Student: The site on Arabidopsis thioredoxin H4 mixes tryptophan, prolines and methionines with charged side chains and exposed backbone. How can a minibinder cover the greasy parts without leaving polar groups unpaired?

The target sequence is: MAAEEGQVIGCHTNDVWTVQLDKAKESNKLIVIDFTASWCPPCRMIAPIFNDLAKKFMSSAIFFKVDVDELQSVAKEFGVEAMPTFVFIKAGEVVDKLVGANKEDLQAKIVKHTGVTTA

The starting binder, of 84 residues, is: SFGFSEEENMEAVRRLLSTMNAEGNIKGMEEEEDLSEEDLKKQMRSYIVIAKENMKDDPETLEKLEKLLDDMKAFKRVMRKLAQ

Predicted starting complex, target first:
């Protein structure tokens, strides 16, 4: 339990993605998906911040990482056109989206959709 | 509706990268690993999408960038010169 909470979940196949997303939807937590790519310097820059947010909000949110070249159909389903793009899902519905690597906006959207602030 | 000079294309790419840097999306013009031409194209297209809002008052630069990405020979030449 403790070793896996607060970790960003990397999904590398459609089957794993489907199972992990369905499981996450049962938790009633905010779901945050980082759509990333290997050719994406902004993605590398914000990745440590995303990992830190996963730890900070582990009780209120579940964090995923999806490489758009590995899971092209998933990226298309969510209309991802730029990397990074962060998609926010609550109660089974997309409630927000952030395009680009703005760390302040990323944290603000997590706070908005969880109601949890970090002092 | 017209072709753009290599110098105009280089300036458009510099402006794109400067916009990305000012927004905190990249750290200046850092050297990239050797990316394939396809991955460079994906990277630049992604940057255009990210930067659109902050470049909407410069539609000529956005037009140059879109046309440049449709011409792989010109794009490759511009990117190689910018890396020098």
């Amino acid at each position: 339990m403790a070793a896996e909470e607060g970790q960003v979940i990397g999904c590398h196949t459609n089957d794993v993605w489907t199972v992990q997303l369905d499981k996450a939807k049962e938790s009633n937590k905010l779901i945050v998906i980082d759509f990333t790519a290997s050719w994406c310097p902004p993605c590398r820059m914000i990745a440590p911040i995303f990992n830190d947010l996963a730890k900070k909000f582990m009780s209120s949110a579940i964090f995923f990482k999806v490489d758009v070249d590995e899971l092209q159909s998933v990226a298309k389903e969510f209309g991802v056109e730029a990397m990074p793009t962060f998609v926010f899902i609550k109660a089974g519905e997309v409630v927000d989206k952030l395009v680009g690597a703005n760390k302040e906006d990323l944290q603000a959207k997590i706070v908005k959709h969880t109601g949890v602030t970090t002092a | 509706s017209f072709g753009f000079s290599e110098e105009e294309n280089m300036e458009a790419v510099r402006r794109l990268l400067s916009t990305m840097n000012a927004e905190g999306n990249i750290k200046g013009m850092e050297e990239e690993e050797d990316l394939s031409e396809e991955d460079l194209k994906k990277q630049m297209r992604s940057y255009i999408v990210i930067a659109k809002e902050n470049m909407k008052d410069d539609p000529e630069t956005l037009e140059k960038l879109e046309k440049l990405l449709d011409d792989m020979k010109a794009f490759k030449r511009v990117m190689r010169k910018l890396a020098q």

Tutor: We can compare candidates, each built on the running best. All structures and binding effects here are a prediction model's presumably sensible guesses, not measurements.

Student: Take binder Asn25 to Ile, Ile26 to Leu and Asp39 to Thr. The originals respectively hydrogen-bond to the target's Ala101 backbone, touch its Pro42 and rest against its Trp39.

Tutor: This candidate is far inferior by the score. No reliable placement emerges. Isoleucine's side chain cannot hydrogen-bond, which may matter, but the three effects are inseparable.

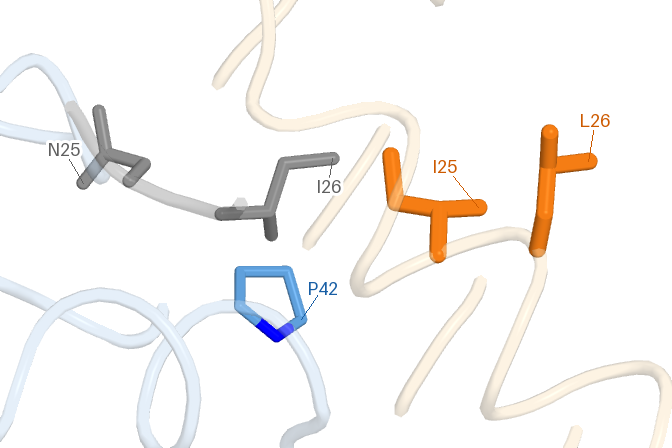
Asn25 to Ile and Ile26 to Leu near target Pro42, with old side chains gray, new ones orange and target residues blue. Throughout, dashed lines are the polar contacts of just the one model drawn; a bond that most other predictions lack is treated as absent in the text.

Student: What about Glu31 to Lys in a loop and Thr61 to Glu in helix 3? Neither original consistently meets the target.

Tutor: The pair is predicted to boost binding and joins the running best. Neither new residue makes a lasting contact, so the cause is unclear. The binder shifts: its Thr19 gains a backbone hydrogen bond with target Asn102, and its Met20 meets target Pro42 and Gly100, while binder Asn25 and Ile26 lose their earlier partners.

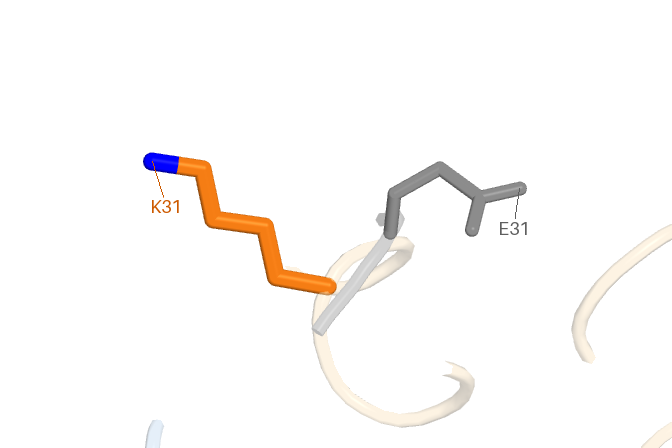
Glu31 to Lys, with no target residue close enough to draw.

Student: Consider Thr19 to Leu, Asn25 to Asp and Ile50 to Gln. Thr19 has that backbone bond, Asn25 grazes target Met45, and Ile50 in helix 2 covers target Ala82 and Gly100.

Tutor: Predicted binding diminishes sharply. Asp25 touches target Pro41, and Gln50 keeps target Ala82 while bonding to the Met83 backbone. But the binder moves, Leu19 is disengaged, and binder Met20 loses its packing, which probably outweighs the new bond.

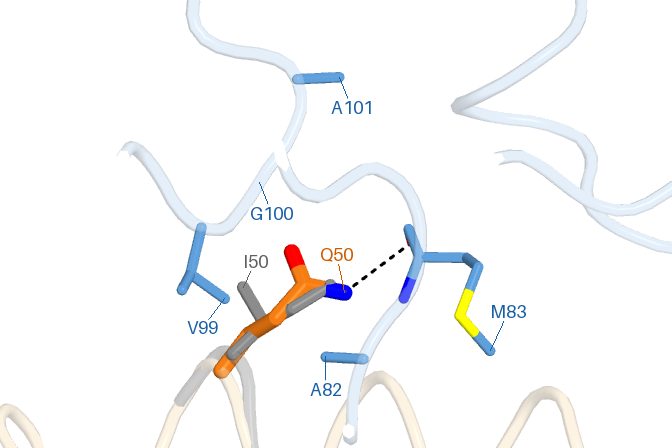
Ile50 to Gln beside target Ala82, Met83 and Gly100.

Student: And Arg14 to Lys, Thr19 to Val and Asn54 to His? Arg14 has no regular partner, Thr19 bonds to target Asn102, and Asn54 to the target's Val99 backbone.

Tutor: By the score, that is much inferior. None of the new residues holds a contact. In the shifted arrangement, binder Asn25 takes over target Gly100 and Ala101 from binder Met20, apparently a poor exchange.

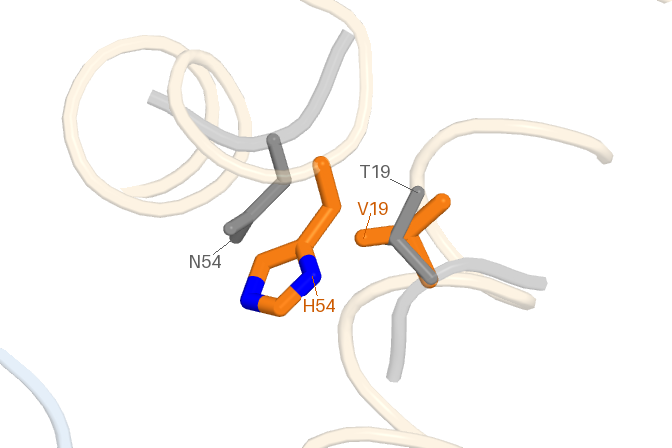
Asn54 to His and Thr19 to Val, with no target residue in drawing range.

Student: What does Met20 to Leu do alone? This helix 1 methionine lies against target Pro42, Gly100 and Ala101.

Tutor: It is predicted to diminish binding greatly. Leu20 finds no stable contact, the binder shifts, and its Thr19 and Asn21 lose their hydrogen bonds. Both side chains are hydrophobic, so methionine's reach and unbranched flexibility are probably what fit here.

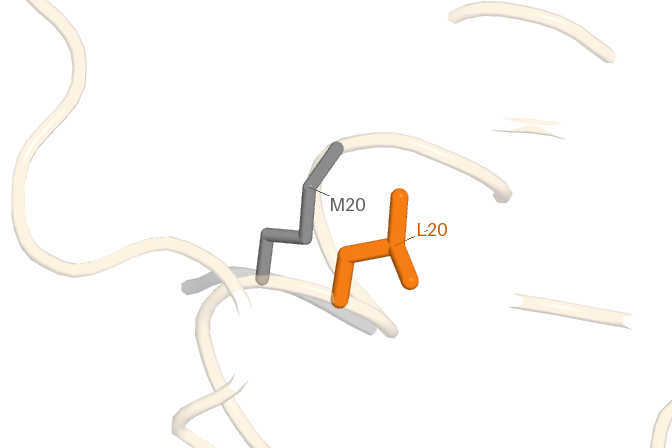
Met20 to Leu on the binder.

Student: Suppose Met20 to Leu comes with Asn21 to Ser. Besides Met20's packing, that involves Asn21's hydrogen bonds to target Glu104 and the Lys103 backbone.

Tutor: The result is again far inferior by the score. Both new residues are disengaged, and binder residues 23 to 25 make backbone bonds to target Ala101 and Asn102. Leucine alone already does comparable harm, so serine's share is unknown.

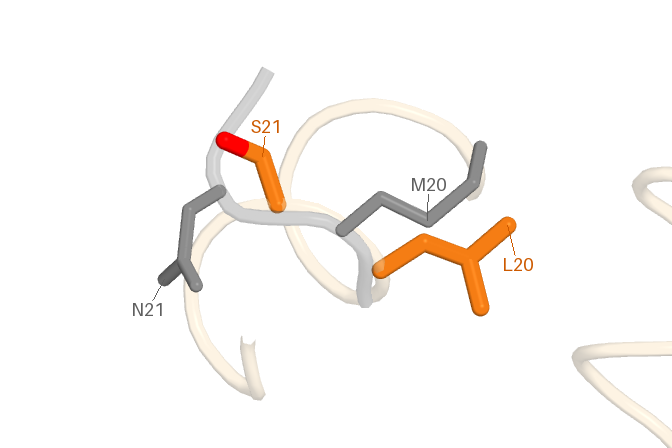
Met20 to Leu and Asn21 to Ser on the binder.

Student: How about Thr19 to Asn, Met20 to Thr and Asn21 to Tyr? That stretch touches target Pro42 and Gly100 through Glu104.

Tutor: Expected binding is greatly diminished. Asn19 only brushes target Asn102. Thr20 keeps target Pro42 and pairs backbones with Ala101 and Asn102, while Tyr21 lies on target Pro42 and Met45. These contacts seemingly cannot replace methionine's packing and Asn21's bonds.

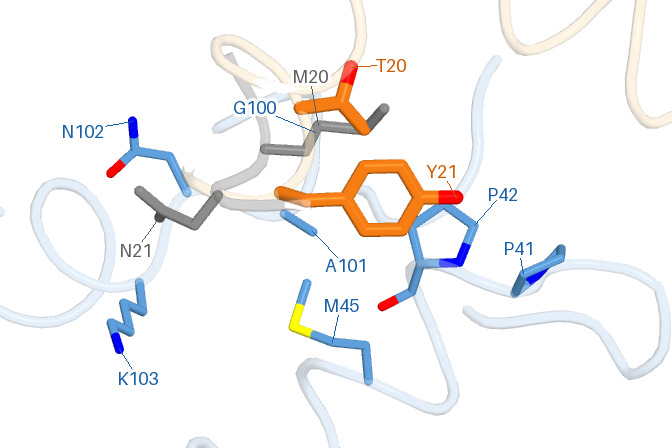
Met20 to Thr and Asn21 to Tyr near target Pro42, Met45, Ala101 and Asn102.

Student: Then Asn21 to Ser with Asn54 to Asp? The first asparagine bonds to target Lys103 and Glu104, the second to target Val99.

Tutor: That is far inferior by the score, with no dependable binding geometry. Serine is shorter, and aspartate lacks the amide hydrogen-bond donor, so lost polar anchoring is a plausible cause.

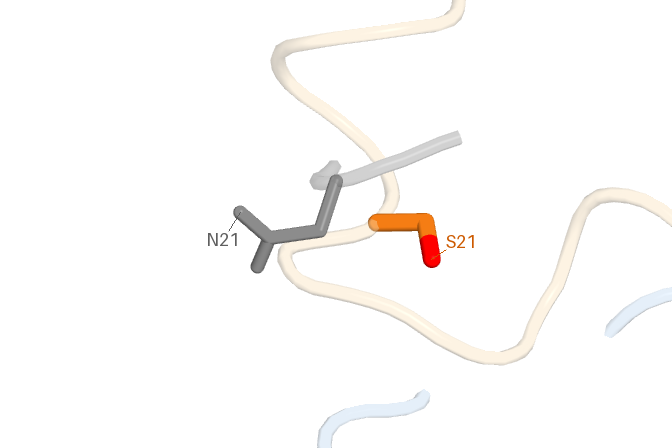
Asn21 to Ser on the binder.

Student: What of Asp39 to Asn and Ile50 to Gln? Asp39 touches target Trp39, and Ile50 target Ala82 and Gly100.

Tutor: Together they strongly diminish predicted binding, and the binder has no trustworthy placement. Both candidates containing Gln50 fare badly, suggesting that this patch prefers a nonpolar partner, though neither isolates that replacement.

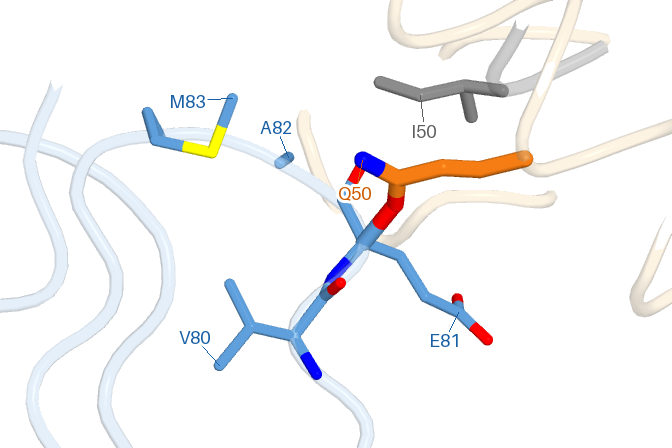
Ile50 to Gln near target Glu81, Ala82 and Met83.

Student: Take Phe2 to Glu and Asn21 to Gly. Phe2 has no lasting contact, whereas Asn21 holds target Lys103 and Glu104.

Tutor: This one is inferior by the score. Glu2 stays unengaged and Gly21 merely skims target Met45. Removing the amide is the likelier cause.

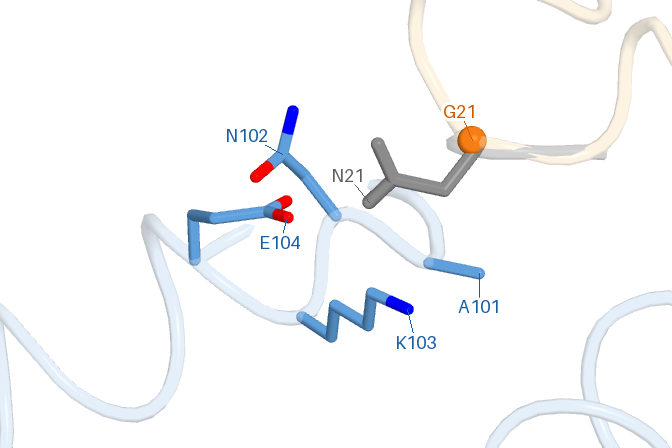
Asn21 to Gly beside target Ala101 through Glu104.

Student: And Phe2 to Gly, Glu30 to Phe and Asp39 to Asn? Of these, only Asp39 consistently touches the target, at Trp39.

Tutor: The candidate is superior by the score, and all three enter the running best. Asn39 keeps that contact, Gly2 makes none, and Phe30 rests on target Pro41. Binder Met29 and Lys31 also reach target Arg44, although binder Leu35 leaves the tryptophan. Aromatic rings suit proline, so Phe30 may contribute, but the credit belongs to the group.

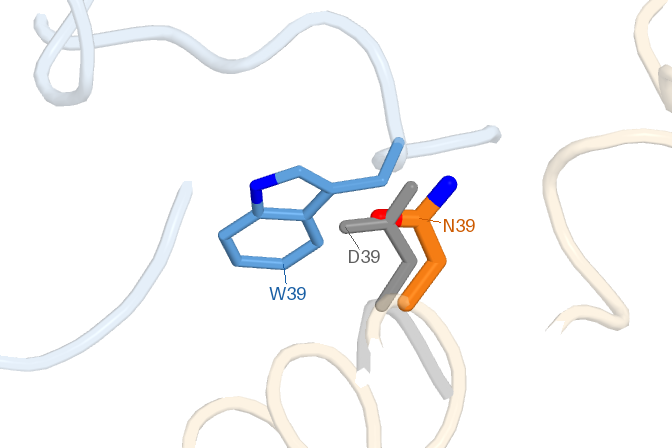
Asp39 to Asn beside target Trp39.

Student: What about Lys31 to Ser? The lysine touches target Arg44, bringing two positive charges together.

Tutor: Predicted binding is about unchanged, so Lys31 stays. Ser31 leaves the arginine, binder Lys42 loses its salt bridge to target Asp69, and new packing appears elsewhere. Gains, including less repulsion, may cancel the losses.

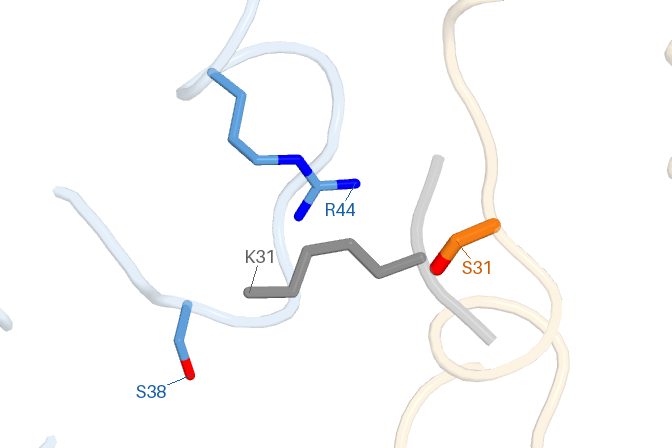
Lys31 to Ser near target Ser38 and Arg44.

Student: Consider Ile26 to Thr, Met29 to Tyr and Asp70 to Ser. Ile26 touches target Pro41, Met29 lies against target Arg44 and Met45 with a backbone bond to the arginine, and Asp70 lacks a regular partner.

Tutor: The score is roughly level, and none is kept. Thr26 and Tyr29 reproduce the old contacts while Ser70 remains unengaged, which fits the lack of change.

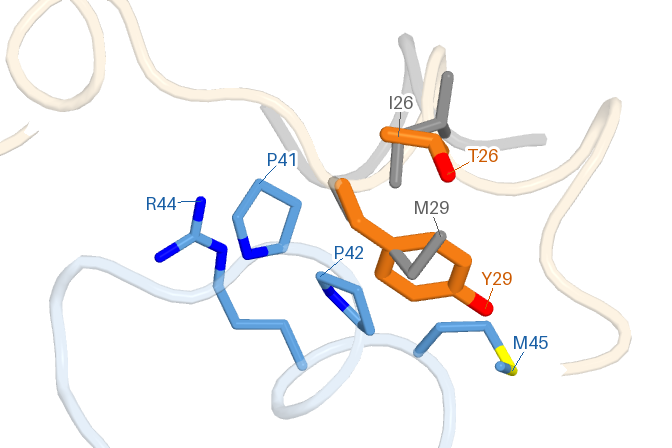
Met29 to Tyr and Ile26 to Thr near target Pro41, Pro42, Arg44 and Met45.

Student: And Met29 to Tyr alone, starting from those same contacts with target Arg44 and Met45?

Tutor: That is predicted to boost binding and becomes the running best. Tyr29 keeps both contacts and the backbone bond, and adds target Pro41, probably helped by its broad ring. The previous candidate lacks this extra contact, so Thr26 or Ser70 may offset the benefit there.

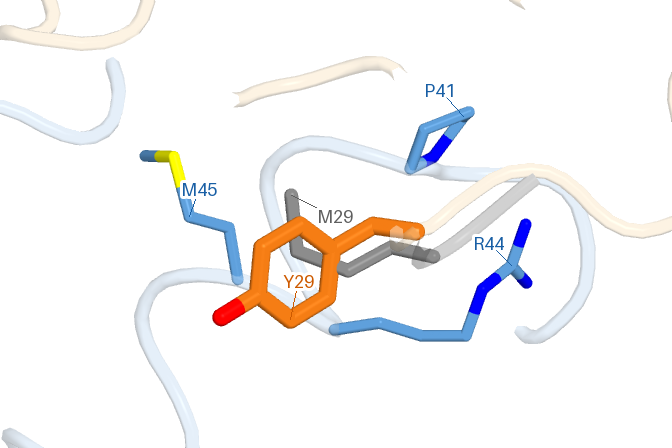
Met29 to Tyr against target Pro41, Arg44 and Met45.

Student: What about Phe30 to Ile, Lys31 to His and Ser46 to Phe? The originals touch target Pro41, Arg44 and Trp39 respectively, and Ser46 also bonds to the target's Met83 backbone.

Tutor: It is far inferior by the score. Ile30 and His31 keep their partners. Phe46 spreads over target Trp39 and Glu81 through Met83 but loses the hydrogen bond, and binder Met20 slips off target Pro42. The added bulk may disturb the wider fit.

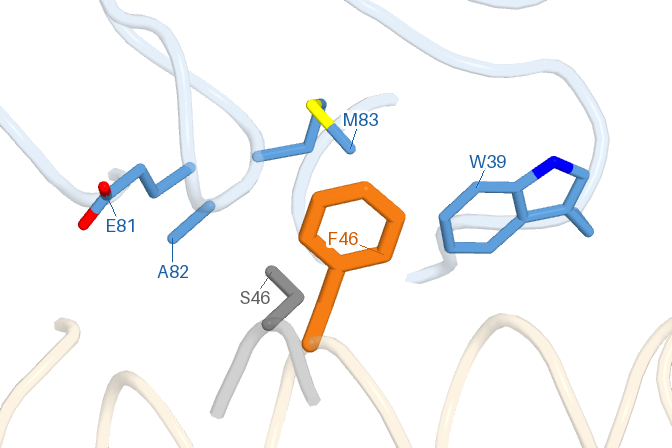
Ser46 to Phe among target Trp39, Glu81, Ala82 and Met83.

Student: Which design is best overall?

Tutor: The one with Phe2 to Gly, Met29 to Tyr, Glu30 to Phe, Glu31 to Lys, Asp39 to Asn and Thr61 to Glu. It is far superior to the start by the score, with a confidently predicted interface.

Its sequence is: SGGFSEEENMEAVRRLLSTMNAEGNIKGYFKEEDLSEENLKKQMRSYIVIAKENMKDDPEELEKLEKLLDDMKAFKRVMRKLAQ

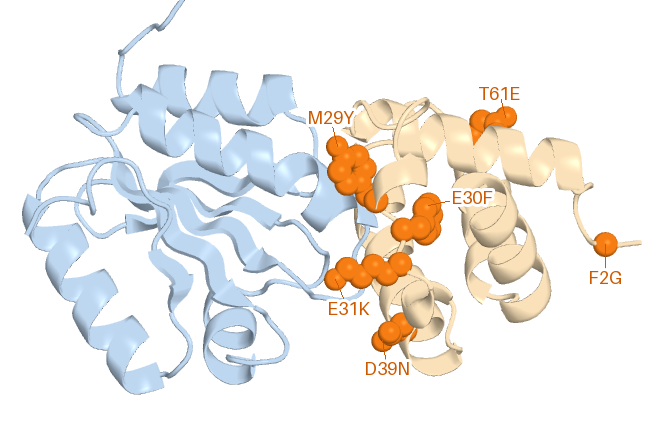
The whole final complex, with the target pale blue, the binder pale orange and side chains that differ from the start as orange spheres.

Student: So what does this target want from a binder?

Tutor: The predictions most clearly favor a flexible methionine at binder position 20, against target Pro42, Gly100 and Ala101, and tyrosine at 29, across target Pro41, Arg44 and Met45. On weaker evidence from grouped replacements, they favor an aromatic ring at 30, a nonpolar side chain at 50, Thr19, hydrogen-bonding amides at 21 and 54, and a small hydroxyl at 46, where helix 2 covers target Trp39.

They discourage leucine at 20 and, less certainly, glutamine at 50, bulk at 46 and removal of either amide. Extra hydrogen bonds do not appear to repay dislodging binder Met20.